The binder covered a patch of strands and neighbouring loops on a cyclophilin-like domain-containing protein from Algoriphagus, where leucines and aromatic rings sit among charged and polar side chains. All structures and binding effects here are model predictions, and experiments might show something different.

Target sequence: MNSSCKISTLVIILLFGLTSHAGMSCQGAENPSLTPDSDEMVQSGSEIIIQVGSQNFTATLTENAAVTTFISMLPLTLEMSDLNRNEKLARLSQNLPTQTFNPGTIQNGDLMLWGANTFVIFYETFPTSYPYTRLGKIDDPAGLKEALGTGYVMVKIEIIT

Starting minibinder: QEPIQLHLTAEEILEYKKKYPNAKATDILYDAKTDTYLVFMDFYDENGNLVIIGAADVTKEELKEILK

Here is the predicted structure of the unmutated complex.
């Protein structure tokens, strides 16, 4: 029986980077501005509210098959566990279709699917080598870490209509 | 229709495994910050329906006991 291919070696290395920076070059460049003023059109994507205690965080979901299934499960109340002091996660009751990619760097507020059935809220920015399926991101993650707290946390998720 | 999600101790997982003998660990995640493991455990009723999703933070020794 060849069913367990998961390598359990999860090593998180804290990297402290100190950079000195010197930048000195300032020249008024005469160039035609070819950037369209509104090349950032209105982003379309379903919006959700993530309620943590008395605080609400809006998030914008990606457009993919995982999100379509995830939306069909809302509203959700999840008791989320902490991992590595950078993420909260909870197992979903069903598998979602996956479309994995390597983000390279997780951003504070990223919403990801780990494997096929683990919902993740990241509350730190850090490099990663692991693949995820993107679900979306919290629009403004300010105060997210403090709201989530230490240990497990109850999180309620509902669609914005 | 939805399974109950519970945070359990290692001892509670062992008690639930007695009631739900077809239980299985679905994910085991090492937490390097605490040197512990986060275990997700599925519990099924006698008809094969998923009824409980358990999550537990356990030591390595507790994990060995859970996986026996």
């Amino acid at each position: 029986m060849n069913s367990s291919c998961k390598i359990s070696t999860l090593v998180i290395i804290l990297l402290f980077g100190l950079t000195s920076h010197a930048g000195m070059s300032c020249q008024g460049a005469e160039n035609p501005s070819l950037t369209p003023d509104s090349d950032e059109m209105v982003q379309s994507g379903s919006e959700i509210i993530i309620q943590v205690g008395s605080q609400n965080f809006t998030a914008t979901l990606t457009e993919n098959a995982a999100v379509t299934t995830f939306i069909s499960m809302l509203p959700l109340t999840l008791e989320m566990s902490d991992l590595n002091r950078n993420e909260k996660l909870a197992r979903l009751s069903q598998n979602l279709p996956t479309q994995t990619f390597n983000p390279g760097t997780i951003q504070n507020g990223d919403l990801m699917l780990w494997g096929a059935n683990t919902f993740v809220i990241f509350y730190e920015t850090f490099p990663t080598s692991y693949p995820y399926t993107r679900l979306g991101k919290i629009d403004d993650p300010a105060g997210l870490k403090e709201a989530l707290g230490t240990g497990y946390v109850m999180v309620k998720i509902e669609i914005i209509t | 229709q939805e399974p109950i999600q519970l945070h359990l101790t290692a001892e509670e997982i062992l008690e639930y495994k007695k009631k739900y003998p077809n239980a299985k660990a679905t994910d085991i995640l090492y937490d390097a910050k605490t040197d512990t493991y986060l275990v997700f455990m599925d519990f099924y009723d006698e008809n094969g329906n998923l009824v409980i999703i358990g999550a537990a933070d356990v030591t390595k020794e507790e994990l060995k006991e859970i996986l026996k």

The binder had 68 residues, so any higher residue number belongs to the target. Every edit was to the binder.

The first design changed alanine 55 to tryptophan in the fourth strand, where the alanine only grazed the target's Ser81. Think of this edit as a predicted upgrade to binding. The binder shifted and the indole lay against Glu79 and Tyr152, probably covering surface that a methyl group could not reach. This became the best design so far.

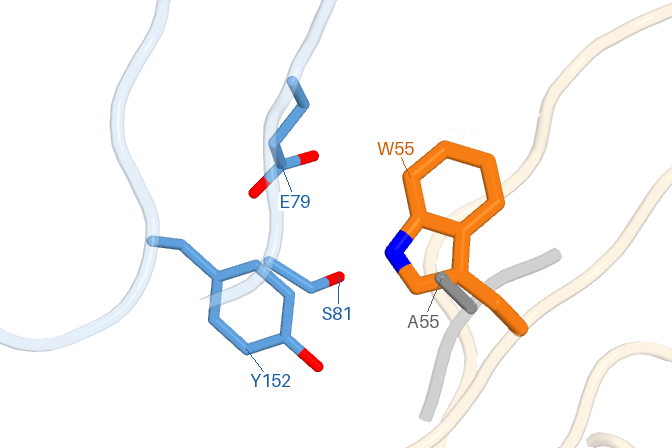
Alanine 55 to tryptophan near Glu79, Ser81 and Tyr152, with the old side chain gray, the new one orange and target residues blue. Each close-up shows one of several predicted models, with close polar atoms joined by dashes; the text goes by what most predictions agree on, which may be fewer bonds.

Next came lysine 33 to histidine and phenylalanine 40 to asparagine. The loop lysine had rested on Asn84 and Arg85, hydrogen bonding to the Asn84 backbone, while the third-strand phenylalanine lay against Leu89 and Arg91. The pair greatly weakened predicted binding. In a shifted pose, His33 lost the hydrogen bond, and Asn40 traded the ring's packing for a hydrogen bond to Arg91. Either loss could have been responsible.

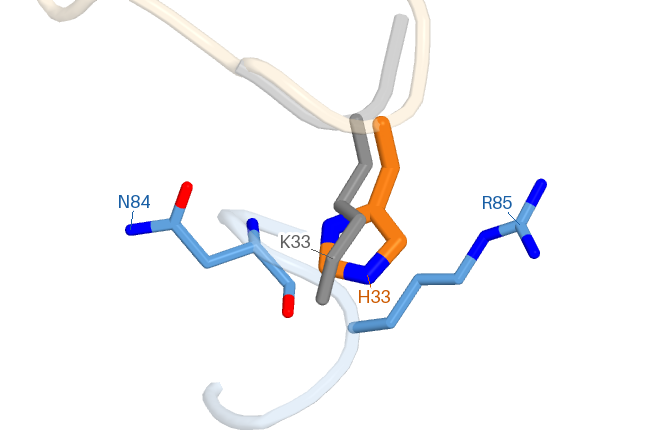
Lysine 33 to histidine beside Asn84 and Arg85.

Another design changed aspartate 27 to tyrosine, in the second strand, and tryptophan 55 to asparagine. The aspartate had formed a salt bridge with Arg91, and the tryptophan had covered Glu79 and Tyr152. These edits rendered the modelled binder far less sticky. Tyr27 reached Arg91, Trp114 and Asn117, but Asn55 hardly met the target. The new contacts apparently could not replace the salt bridge and the indole together.

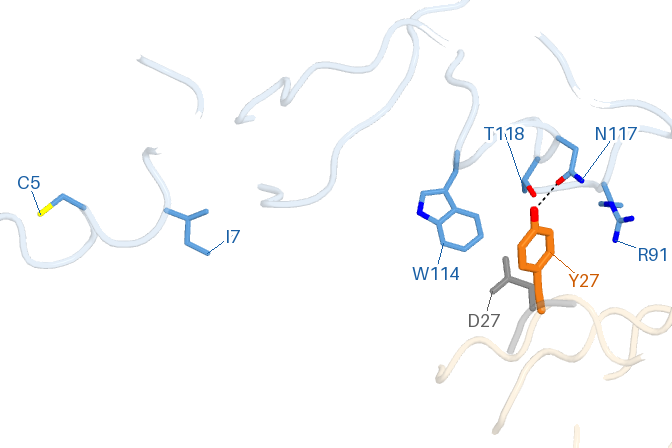
Aspartate 27 to tyrosine with Arg91, Trp114, Asn117 and Thr118.

Glutamine 5 to threonine, in the first strand, came with glycine 54 to alanine, in the fourth. The glutamine had only brushed Arg91, Leu92 and Ser93, and the glycine had no lasting contact. Against the best design so far, the predicted advantage went to the variant. Thr5 settled onto Leu92 and Ser93, while Ala54 still made no consistent contact. The binder moved, and Trp55 left Tyr152 and hydrogen bonded to Ser81. Threonine and alanine may both have steadied their strands, though their effects could not be separated. Both were carried forward.

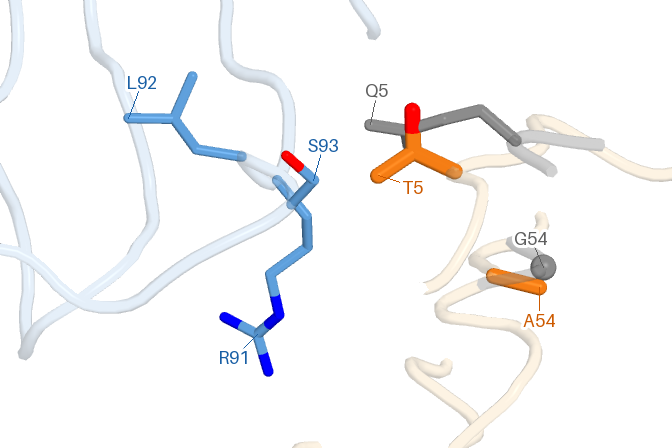
Glutamine 5 to threonine and glycine 54 to alanine, with Arg91, Leu92 and Ser93.

Leucine 29 to threonine was then paired with leucine 38 to arginine. On the second and third strands, Leu29 had touched Leu83 and Trp114, and Leu38 had touched Ser81, Leu83 and Leu89. By prediction, this was a major setback. No reliable bound arrangement emerged, plausibly because a greasy patch now faced a shorter polar side chain and a charge.

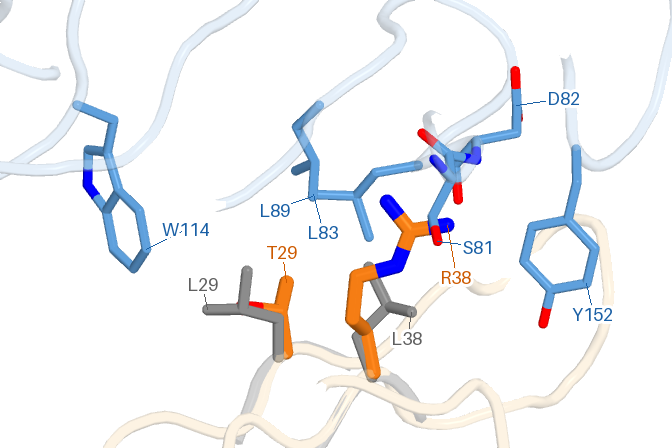
Leucine 38 to arginine and leucine 29 to threonine around Leu83, Leu89 and Trp114.

The next design changed aspartate 31 to glutamine and leucine 38 to methionine. The second-strand aspartate had leaned on Leu83 and hydrogen bonded to the Asn84 backbone, despite the like charge of nearby Asp82. The leucine had spanned Ser81, Leu83 and Leu89. Think of the pair as a steep downgrade to computed binding. Gln31 lost the hydrogen bond and Met38 kept only Leu89, which may have outweighed any relief from charge repulsion.

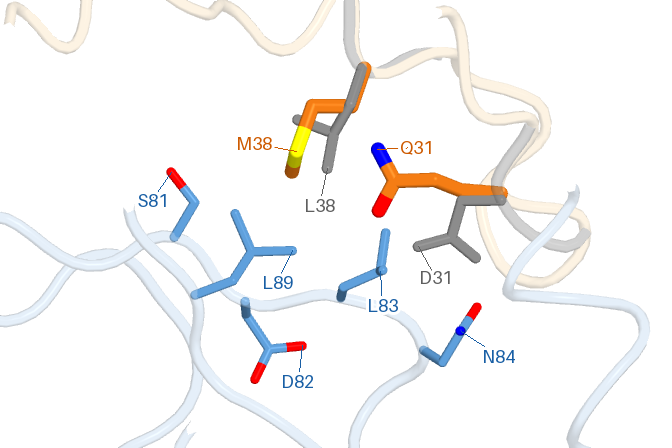
Leucine 38 to methionine and aspartate 31 to glutamine near Asp82, Leu83, Asn84 and Leu89.

Histidine 7 to phenylalanine came with leucine 38 to glutamine. The first-strand histidine had lain against Glu79 and Tyr152, hydrogen bonding to the glutamate, and Leu38 had faced Leu83 and Leu89. The edits sharply weakened predicted binding. With no trustworthy pose, the cause was uncertain, though an amide would seem a poor partner for two leucines.

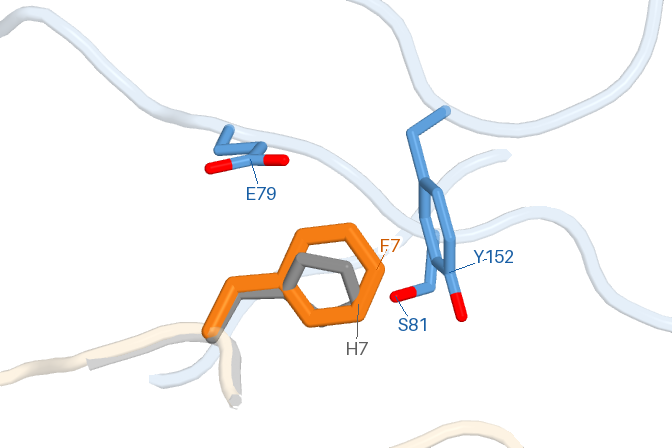
Histidine 7 to phenylalanine near Glu79, Ser81 and Tyr152.

Glutamate 2 to tyrosine and phenylalanine 40 to leucine followed. The loop glutamate had hydrogen bonded to Ser93, and the ring had covered Leu89 and Arg91. The modelled binder came out much less sticky. It could not be placed with confidence, so the lost hydrogen bond and the lost flat face both remained suspects.

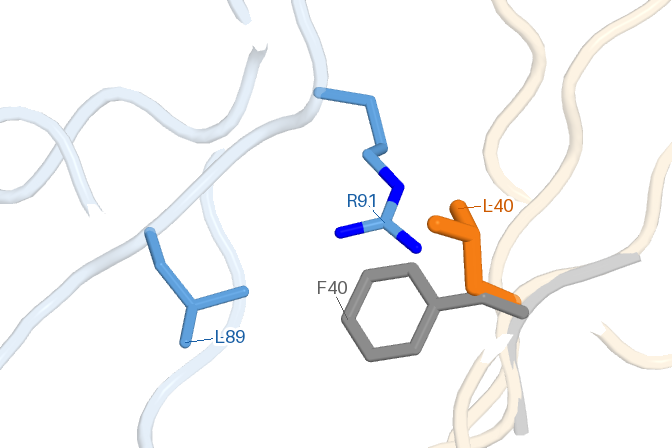
Phenylalanine 40 to leucine beside Leu89 and Arg91.

Then came aspartate 31 to serine, at the contact with Leu83 and Asn84, and phenylalanine 40 to tryptophan, over Leu89 and Arg91. The predicted advantage lay heavily with the best design so far. There was no dependable pose to inspect. Serine may have been too short to reach Asn84, or the indole too bulky for its space.

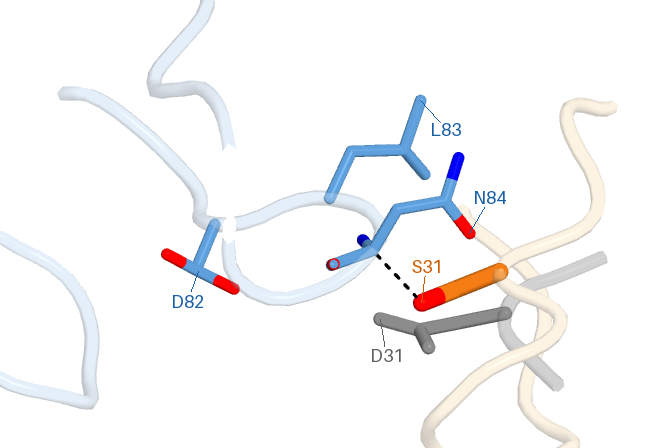
Aspartate 31 to serine with Asp82, Leu83 and Asn84.

Leucine 38 to tyrosine was combined with aspartate 57 to asparagine. The leucine had touched Ser81, Leu83 and Leu89, while the fourth-strand aspartate had no steady partner. This was likely a wash, going by the prediction. Tyr38 gave up Leu89 but lay along Ser81, Asp82 and Leu83 and hydrogen bonded to the Asp82 backbone, while Asn57 skimmed Tyr152. Gains and losses seemed to cancel, and neither edit was kept.

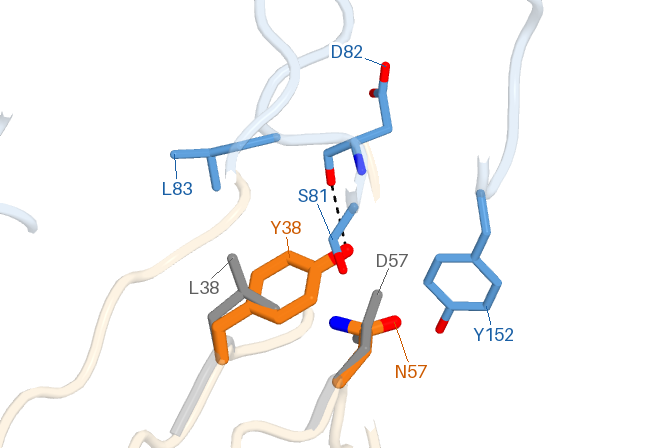
Leucine 38 to tyrosine and aspartate 57 to asparagine, with Ser81, Asp82, Leu83 and Tyr152.

Another design changed aspartate 31 to glycine and threonine 34 to aspartate. Asp31 had held Leu83 and Asn84, and the loop threonine had just reached Arg85. Think of these edits as a large predicted downgrade. Asp34 formed a salt bridge with Arg85 but also sat near the negative Asp82. The binder shifted, Gly31 made little contact, and Lys33 lost its hydrogen bond to Asn84. The salt bridge apparently could not make up for the looser hold on this target loop.

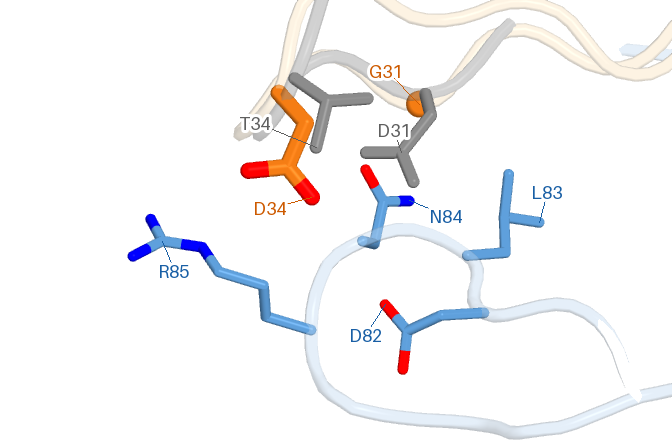
Aspartate 31 to glycine and threonine 34 to aspartate along Asp82, Leu83, Asn84 and Arg85.

Histidine 7 to leucine was tried alone, replacing the ring that touched Tyr152 and hydrogen bonded to Glu79. The edit left predicted binding about unchanged. In a shifted pose, Leu7 rested on the same two residues, suggesting that the hydrogen bond was dispensable if the packing remained. The histidine stayed in the best design so far.

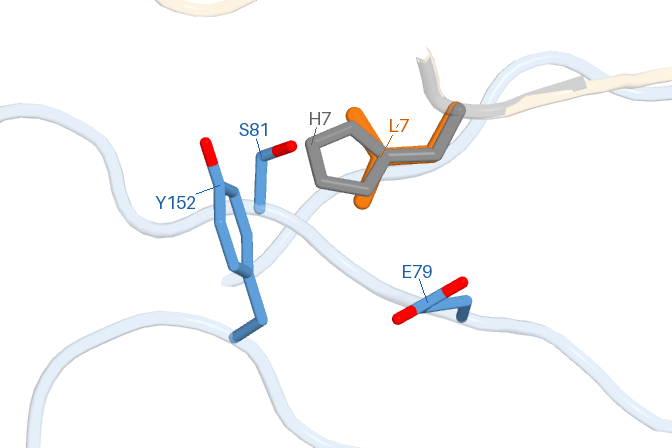
Histidine 7 to leucine near Glu79, Ser81 and Tyr152.

Histidine 7 to phenylalanine returned, now with lysine 33 to arginine. The old residues had touched Glu79 and Tyr152, and Asn84 and Arg85, respectively. The pair rendered the binder far less sticky in the model, with no credible pose. Phenylalanine had now appeared in two poor designs and may have been an awkward fit, but it was never tested alone.

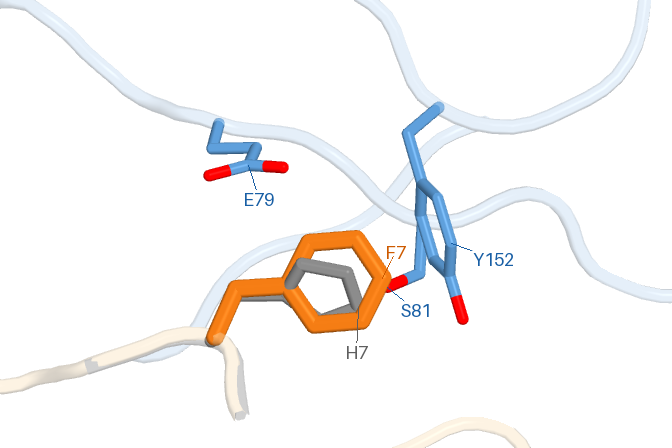
Histidine 7 to phenylalanine with Glu79, Ser81 and Tyr152.

Tryptophan 55 to methionine replaced an indole that by now lay on Ala90 and Arg91 and hydrogen bonded to Ser81. The best design so far had a wide predicted advantage. Met55 touched only Ala90, and the binder's Glu2 and His7 lost their hydrogen bonds to the target. As with alanine and asparagine, a smaller side chain seemed unable to stand in for the broad ring.

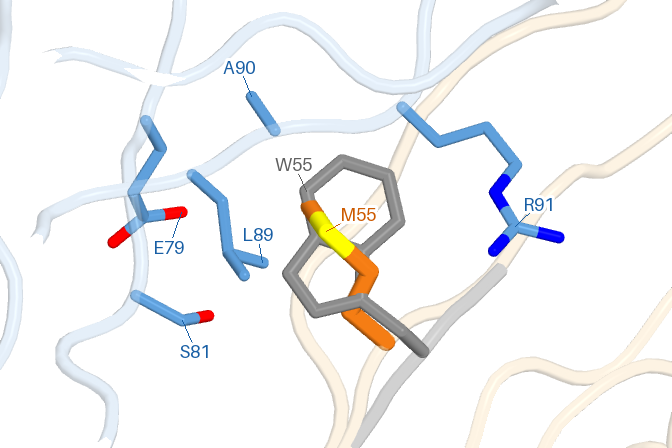
Tryptophan 55 to methionine near Ser81, Ala90 and Arg91.

Histidine 7 to leucine, over Glu79 and Tyr152, was then joined by isoleucine 53 to leucine, in the fourth strand against Arg91 and Ser93. The prediction made this a likely improvement. Both leucines packed against the same partners as their predecessors. Elsewhere, the binder's Asp27 swapped its Arg91 salt bridge for a hydrogen bond to Trp114, Phe40 reached Thr118, and Ala32 gained a backbone hydrogen bond to Asn84. Since Leu7 alone had been neutral, the gain probably came from Leu53 or the combination, though their own contacts did not explain it. Both edits were kept.

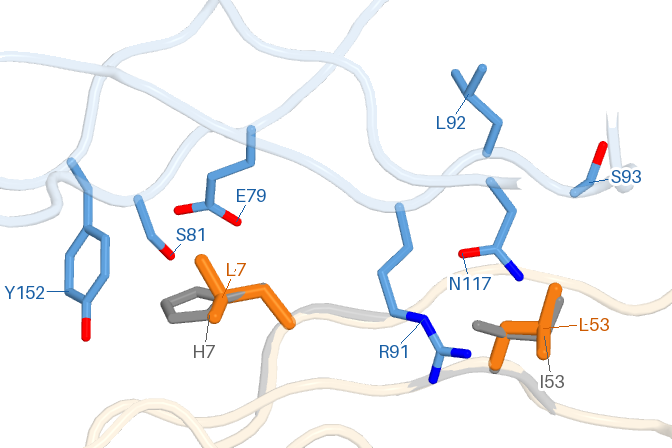
Histidine 7 to leucine and isoleucine 53 to leucine, with Glu79, Arg91, Ser93 and Tyr152.

Leucine 38 to phenylalanine altered the side chain resting on Leu83 and Leu89. Think of it as a severe downgrade to predicted binding. No convincing pose was found. Size alone was a doubtful explanation, since tyrosine had been tolerated in an earlier design with Asn57. Perhaps a ring here needed the extra hydrogen bond that tyrosine made.

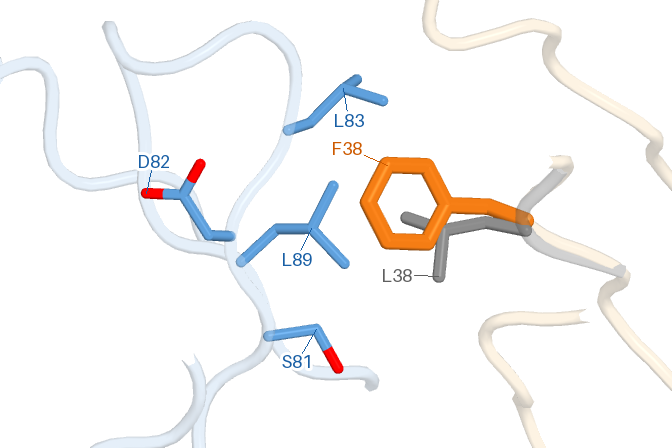
Leucine 38 to phenylalanine near Ser81, Asp82, Leu83 and Leu89.

The best design overall carried glutamine 5 to threonine, histidine 7 to leucine, isoleucine 53 to leucine, glycine 54 to alanine and alanine 55 to tryptophan. It was predicted to bind far better than the start, with a confidently modelled interface.

Final sequence: QEPITLLLTAEEILEYKKKYPNAKATDILYDAKTDTYLVFMDFYDENGNLVILAWADVTKEELKEILK

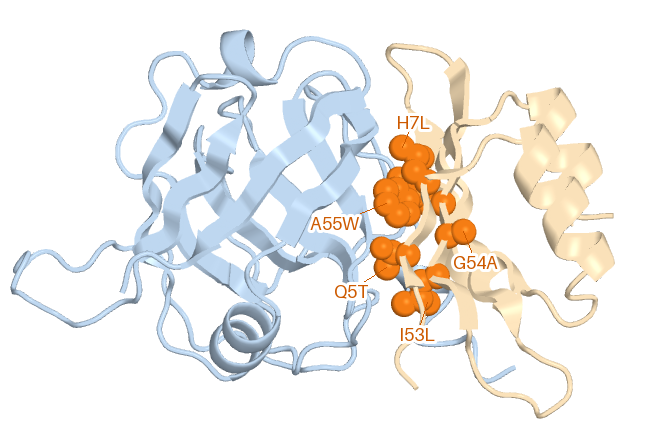
The whole final complex, with the target pale blue, the binder pale orange and side chains that differ from the start as orange spheres.

For this target, the predictions favored a binder that surrounded Arg91, with tryptophan at 55, phenylalanine at 40, leucine at 53, a salt bridge from Asp42, and backbone hydrogen bonds from Met41 and Ala54. They favored leucines at 29 and 38 over the hydrophobic patch of Leu83, Leu89 and Trp114, and Asp31 and Lys33 holding the Asn84 backbone. At the edges, threonine at 5 suited Leu92 and Ser93, and leucine or histidine at 7 suited Glu79 and Tyr152.

The clearest things to avoid were a smaller side chain at 55 and phenylalanine at 38. The predictions also disfavored arginine, glutamine or methionine at 38, phenylalanine at 7, and every replacement tried at 31, 33 and 40, although those edits always came in pairs and their individual costs remained uncertain.